Interviewer: The target is the chaperone modulator CbpM from Marinicella sediminis: MPAMIKFTYSLTQLYQTTHLSSGFIEKCVEYGILDPLVSQSGDWLFEVDQLIRLKKAARLRDDLDLNWNGLALAIDLIDEVEQLRNENRIIKSRLKRFL

The starting minibinder is: SRDELVEELTRANDRYGRYLDAQDEDDIPNKKLYAYYTVKGAVMSFNEDGGPGVNLDVLLEAAENALEVAEDDGDEDAIEALEVLLAAVEALMQ

Predicted starting complex, target first:
Amino acid sequence: MPAMIKFTYSLTQLYQTTHLSSGFIEKCVEYGILDPLVSQSGDWLFEVDQLIRLKKAARLRDDLDLNWNGLALAIDLIDEVEQLRNENRIIKSRLKRFL
Amino acid sequence: SRDELVEELTRANDRYGRYLDAQDEDDIPNKKLYAYYTVKGAVMSFNEDGGPGVNLDVLLEAAENALEVAEDDGDEDAIEALEVLLAAVEALMQ
């Protein structure tokens, strides 16, 4: 198989990297903040974008003392803003070519 | 030796990440964070498995992509750390 497989973190590696408790990580999955892949053995595999979301979620909870639903909403909105800003940048770059 | 190259790889990765840890995470572009954590994860997995060859291709690709990101950004500290890291990876592949 072509080796374009995205790198994933196991739950253990995620703990070793972030030092966030497994309980916090599990809640993030429960509330849809994280959406890991599931291996054939049933283990969670976290792509790198999921690790970045986890770190952002932990910071927001510490900063704003949000409940879980509020945290999930905030993270989704931040992602959407970042995506829209990137799309806007690309559109402006292409439009500038015609001006 | 192989053990010395693995230690060098770990040090280079630590240096690569150190400058990112000193910045406000909210100010770091996602592409730079993605590049760093891909390299870090690949180094962690290589060190855990210890096998020559198989994980080195993934690590090489991650490091080359991270260097491209650092070069596009003009980030001289990241470029320097990644060049040391790439040299260590290439030495392990020979």

All structures and binding outcomes here are computed, and none has been measured.

Is K40L+A42G+E48R predicted to bind tighter or looser than the template, meaning the best design so far?

Designer: Much looser. In the template, binder K40 rests against target T17, A42 grazes target F7, and E48 hydrogen-bonds to target Q13. The new design cannot be placed reliably, and no single substitution can be blamed.

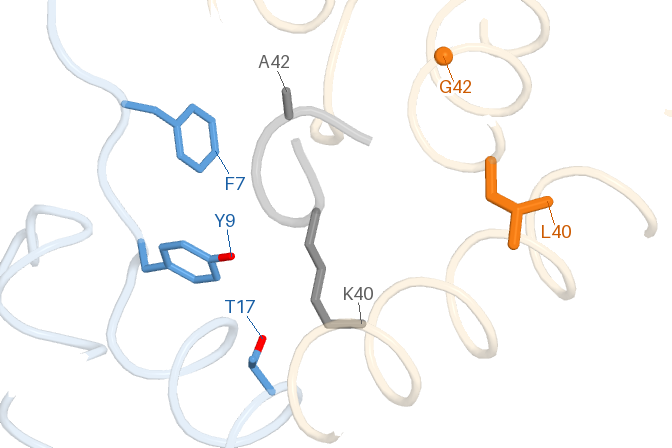
K40L+A42G overlaid on the template's pose, with old side chains gray, new ones orange, and target F7, Y9 and T17 blue. Only one of the repeated predictions is pictured each time, with dashes for its possible hydrogen bonds; the description keeps to bonds found in a majority of the models.

Interviewer: L33K+Y34D+E48R: gain, loss, or wash?

Designer: A large predicted loss. Binder L33 and Y34 cover target I52 and V48, and E48 bonds to target Q13; afterwards, no dependable binding arrangement emerges. Charges probably suit that hydrophobic patch poorly, though E48R may contribute.

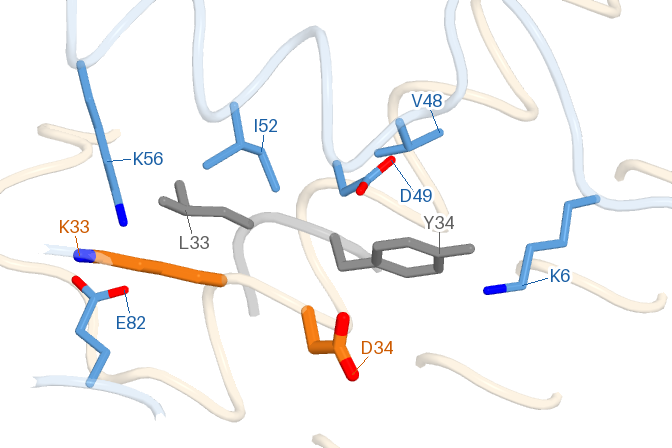
L33K+Y34D overlaid on the template's pose, near target V48, D49 and I52.

Interviewer: Does Y16F+V58E reduce the binder's hold?

Designer: No, the predicted hold becomes firmer, and this becomes the template. Binder V58 has no stable contact, whereas E58 lies against target K6 and F7 and hydrogen-bonds to the F7 backbone. Binder position 16 stays off the interface. Elsewhere, Y34 gains target D49, E25 loses its salt bridge to target K55, and S45 loses target F7 and Q13. Either substitution could be responsible.

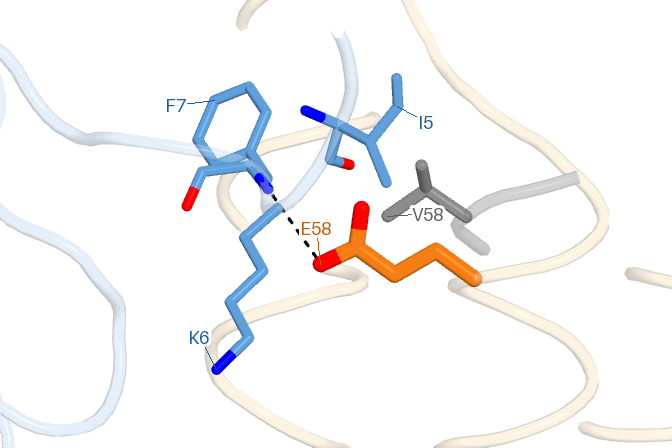
V58E beside target I5, K6 and F7, with the old binder overlaid on the new pose.

Interviewer: Which describes D26E+Y34E+E48L, stronger or weaker?

Designer: Far weaker, by prediction. Binder position 26 loses its salt bridge to target R59, and position 48 its faint contact with target Q13. E34 still meets target V48 and I52 but leaves D49; a carboxylate is probably a poor replacement for a ring there.

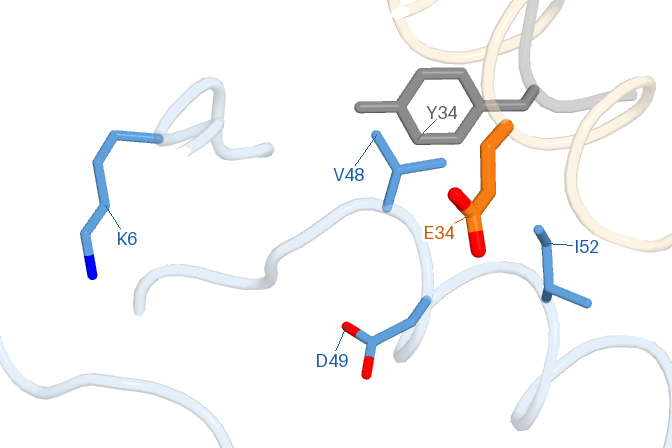
Y34E beside target V48, D49 and I52.

Interviewer: Does M44H make a weaker binder?

Designer: Yes, it is predicted to be weaker. Binder M44 leans on target Q13, while histidine finds no lasting contact. A flexible chain may reach where the shorter, stiffer ring cannot.

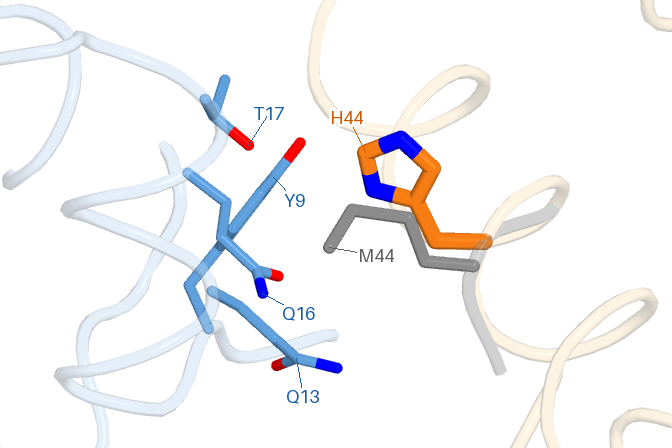
M44H near target Y9, Q13, Q16 and T17.

Interviewer: Is S45N tighter or looser than the template?

Designer: Tighter in the prediction, so it is carried forward. Binder S45 only brushes target F7; asparagine settles against that ring and hydrogen-bonds to target Q13. Its longer, polar side chain seems able to serve both partners.

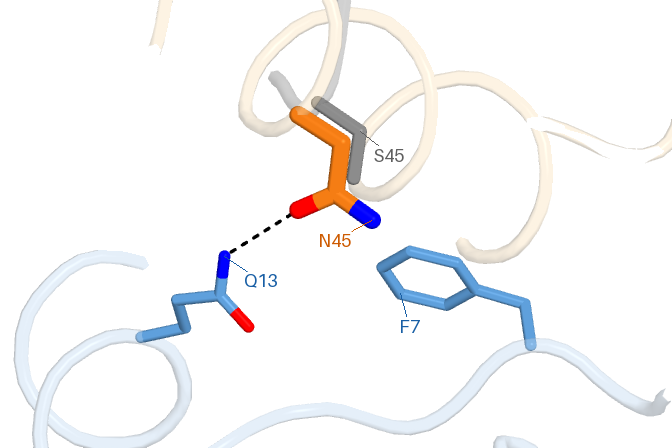
S45N beside target F7 and Q13.

Interviewer: Is F46W a gain, a loss, or a wash?

Designer: A predicted loss. Neither residue steadily touches the target, but binder N45 loses target F7, E58 loses its backbone bond there, and E25 stops resting against target R59. Binder D24 gains a salt bridge to target R59, and A42 meets target F7. The bigger ring may disturb helix 2 indirectly.

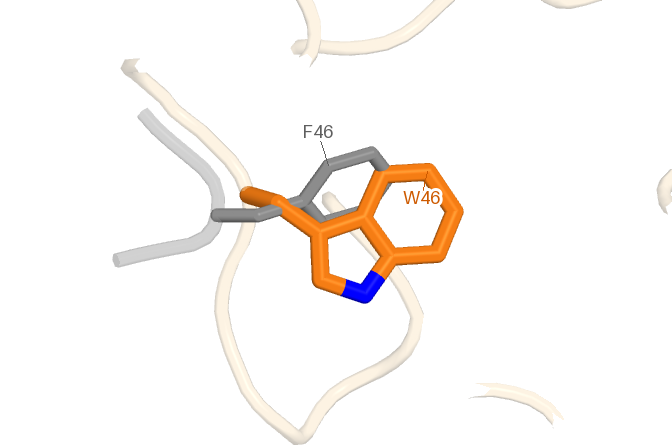
F46W, with no target residue close enough to draw.

Interviewer: Does N65D reduce the hold?

Designer: No, the computed hold is about the same, and the template stays. Neither residue at this helix 3 position engages the target.

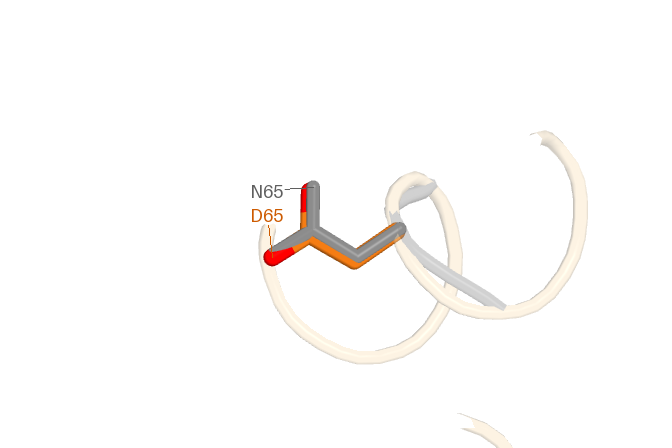
N65D, with no target residue close enough to draw.

Interviewer: Is T38A+E48G+E58L stronger or weaker?

Designer: Weaker, as modelled. Binder positions 45 and 48 lose their hydrogen bonds to target Q13, N45 leaves target F7, and position 58 loses target K6 and the F7 backbone bond. L58 touches target M4 and F7, while A38, M44, P52 and L59 on the binder gain packing. That apparently fails to offset the lost polar contacts.

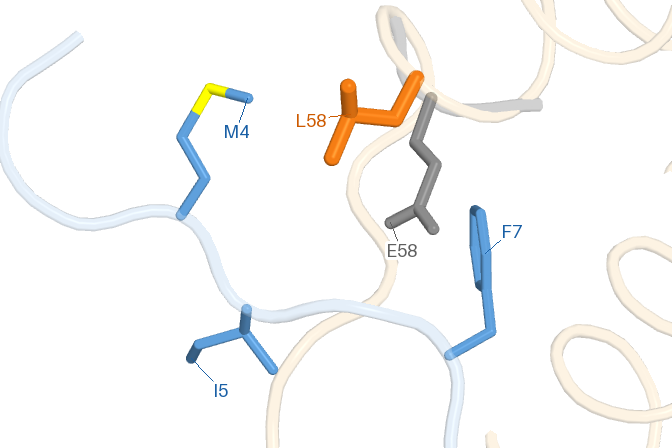
E58L near target M4, I5 and F7, with the old binder overlaid on the new pose.

Interviewer: Does Y37D+K40Y weaken binding?

Designer: Yes, predicted binding is far weaker. Binder Y37 lies against target T17, L51 and K55 and has a backbone hydrogen bond with target Y9; K40 also meets target T17. The design has no trustworthy placement, plausibly because aspartate cannot fill the ring's space, though K40Y may matter too.

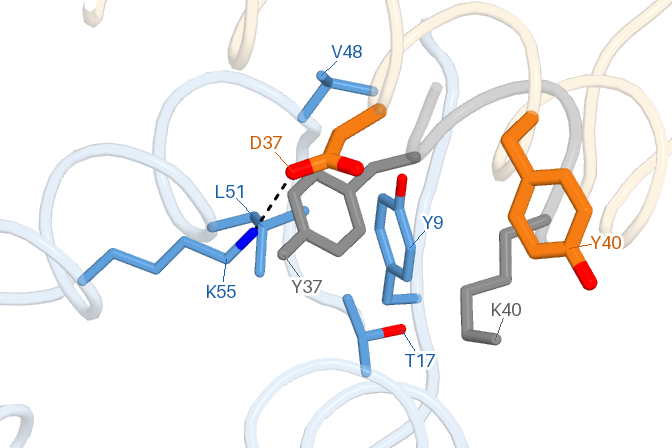
Y37D+K40Y near target Y9, T17, L51 and K55.

Interviewer: Does Y34W bind tighter or looser?

Designer: Much looser, by prediction. Tryptophan keeps tyrosine's contacts with target V48 and I52 and adds D49, so the contacts don't explain the drop.

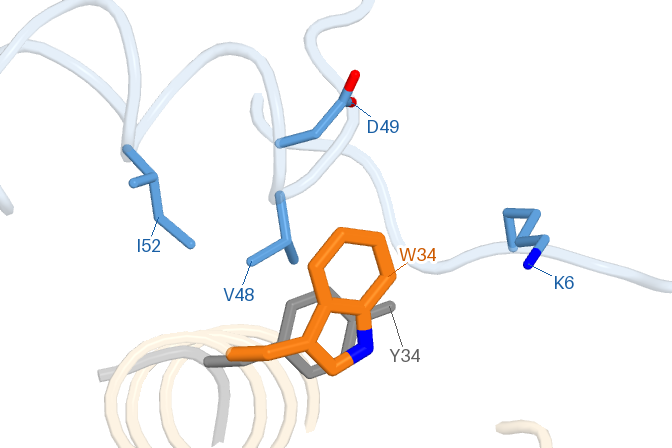
Y34W beside target V48, D49 and I52.

Interviewer: N45I: gain, loss, or wash?

Designer: A large computed loss. Isoleucine still touches target F7 but cannot hydrogen-bond to target Q13. Together with S45N, this suggests that the position needs a polar group with enough reach.

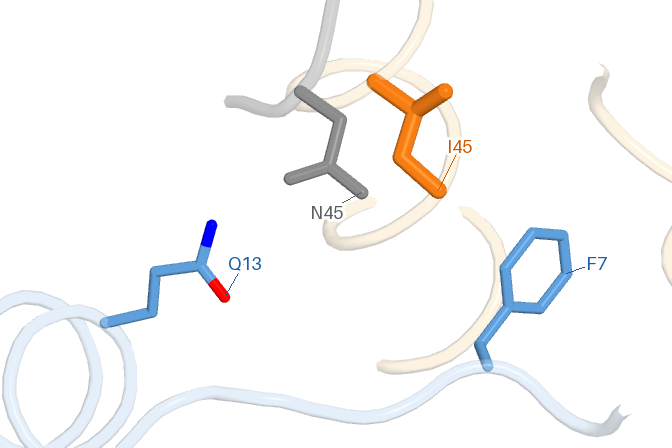
N45I beside target F7 and Q13.

Interviewer: Does N30D reduce the hold?

Designer: Yes, the predicted hold is reduced. The hydrogen bond to target K56 becomes a salt bridge, but the new charge sits near target E82. Repulsion may outweigh the attraction. Binder N45 also loses its bond to target Q13, although E25 gains a salt bridge to target K55.

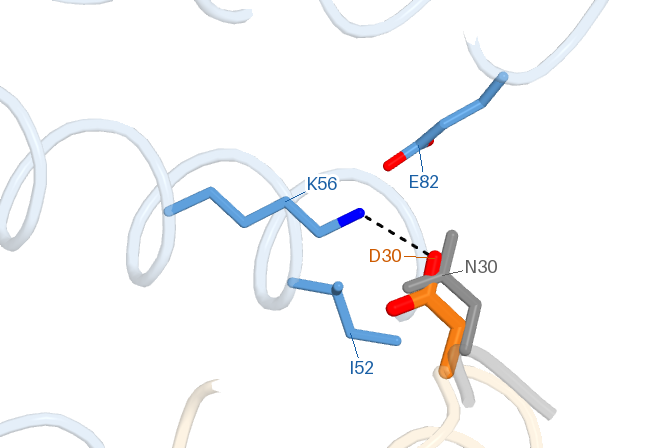
N30D near target I52, K56 and E82.

Interviewer: Which fits N30Y+Y37I+K40S, stronger or weaker?

Designer: Far weaker in the prediction. It replaces the binder's hydrogen-bond partner for target K56, the ring spanning target T17, L51 and K55, and the lysine beside T17. How it would sit is uncertain, and the effects cannot be separated.

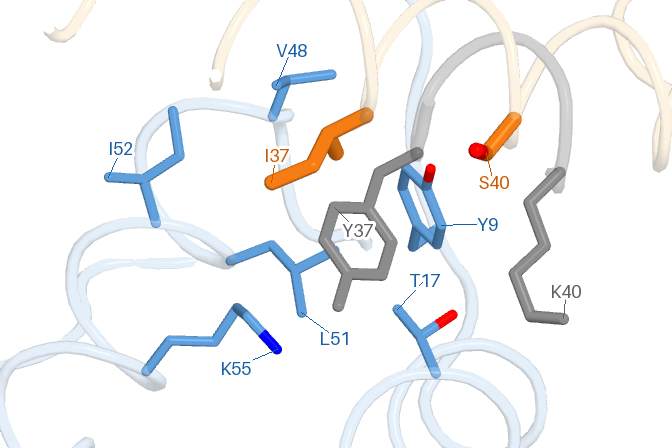
Y37I+K40S near target Y9, T17, L51 and K55.

Interviewer: Does K40A alone make a weaker binder?

Designer: Yes, much weaker, as modelled. Alanine loses target T17 and the binder shifts. Binder E25 lets go of target R59, which D24 picks up, and E58 loses its bond to the target F7 backbone. Lysine's long chain probably helps seat the helix.

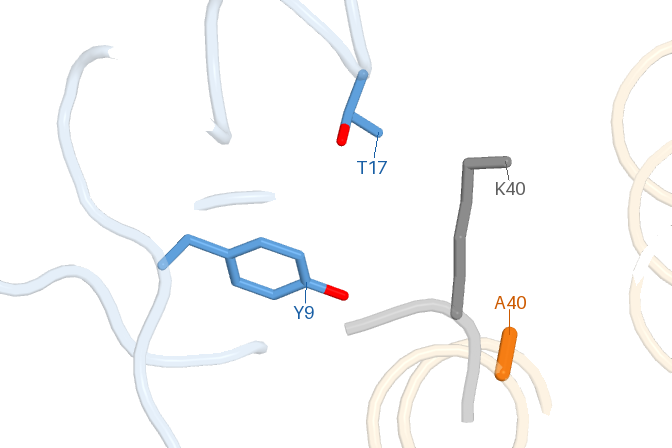
K40A near target Y9 and T17.

Interviewer: Is A87E tighter or looser?

Designer: Neither; predicted affinity roughly matches the template, which stays. Binder position 87, on helix 4, makes no lasting target contact either way.

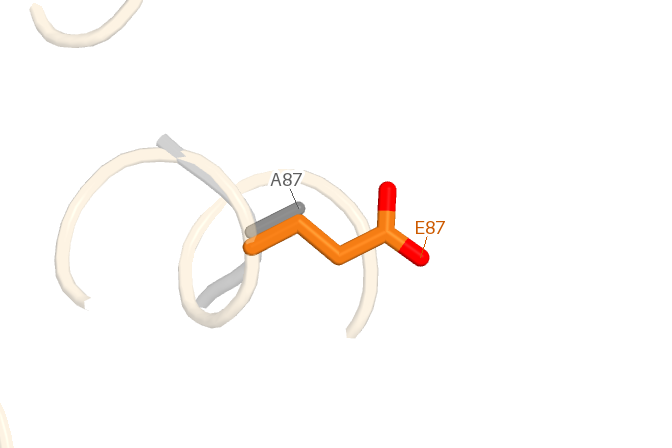
A87E, with no target residue close enough to draw.

Interviewer: Gain, loss, or wash for Y37N+G41T?

Designer: A large predicted loss. Binder Y37 and G41 both have backbone hydrogen bonds with target Y9, and no convincing complex emerges once they are replaced. Asparagine lacks the ring's surface, and threonine may crowd the close approach that glycine allows.

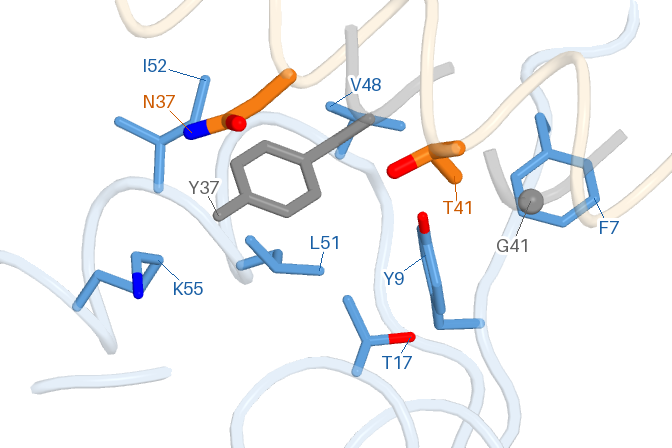
Y37N+G41T overlaid on the template's pose, near target F7, Y9, T17 and L51.

Interviewer: Does D14E+V43I+E58V reduce the hold?

Designer: No, the predicted hold is firmer, and this becomes the template. Back as valine, binder position 58 gives up target F7 and its backbone bond and rests against target I5 and K6, while binder T38 closes onto F7. Binder positions 14 and 43 have no stable target contact before or after. No substitution is isolated, but E58 appears dispensable.

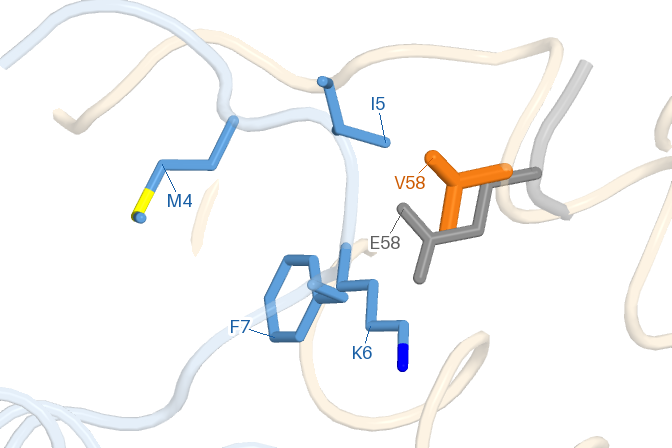
E58V near target M4, I5, K6 and F7.

Interviewer: Which design is best overall?

Designer: That one, predicted to bind far better than the start. It carries D14E+Y16F+V43I+S45N: SRDELVEELTRANERFGRYLDAQDEDDIPNKKLYAYYTVKGAIMNFNEDGGPGVNLDVLLEAAENALEVAEDDGDEDAIEALEVLLAAVEALMQ

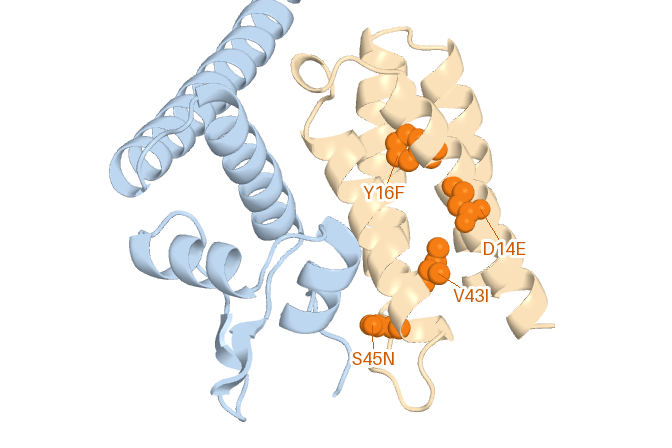
The final complex, with the target pale blue, the binder pale orange and side chains that differ from the start as orange spheres.

Interviewer: What does this target want from a binder?

Designer: The predictions favor an interface carried by binder helix 2. L33 and Y34 cover the hydrophobic patch at target V48 and I52, Y37 spans target T17, L51 and K55, and tiny G41 sits against target Y9. Single substitutions support tyrosine over tryptophan at 34, long lysine at 40 for target T17, flexible methionine at 44 for target Q13, and neutral asparagines at 30 for target K56 and at 45 for target F7 and Q13. At the edges, acidic binder E25 and D26 pair with target R59, and position 58 accepts valine or glutamate.

The predictions disfavor an acid near target E82, extra bulk at binder position 46, and giving up hydrogen bonds to target Q13. Charges at binder 33 and 34 and replacements of Y37 or G41 also look costly, though that evidence comes only from combined substitutions.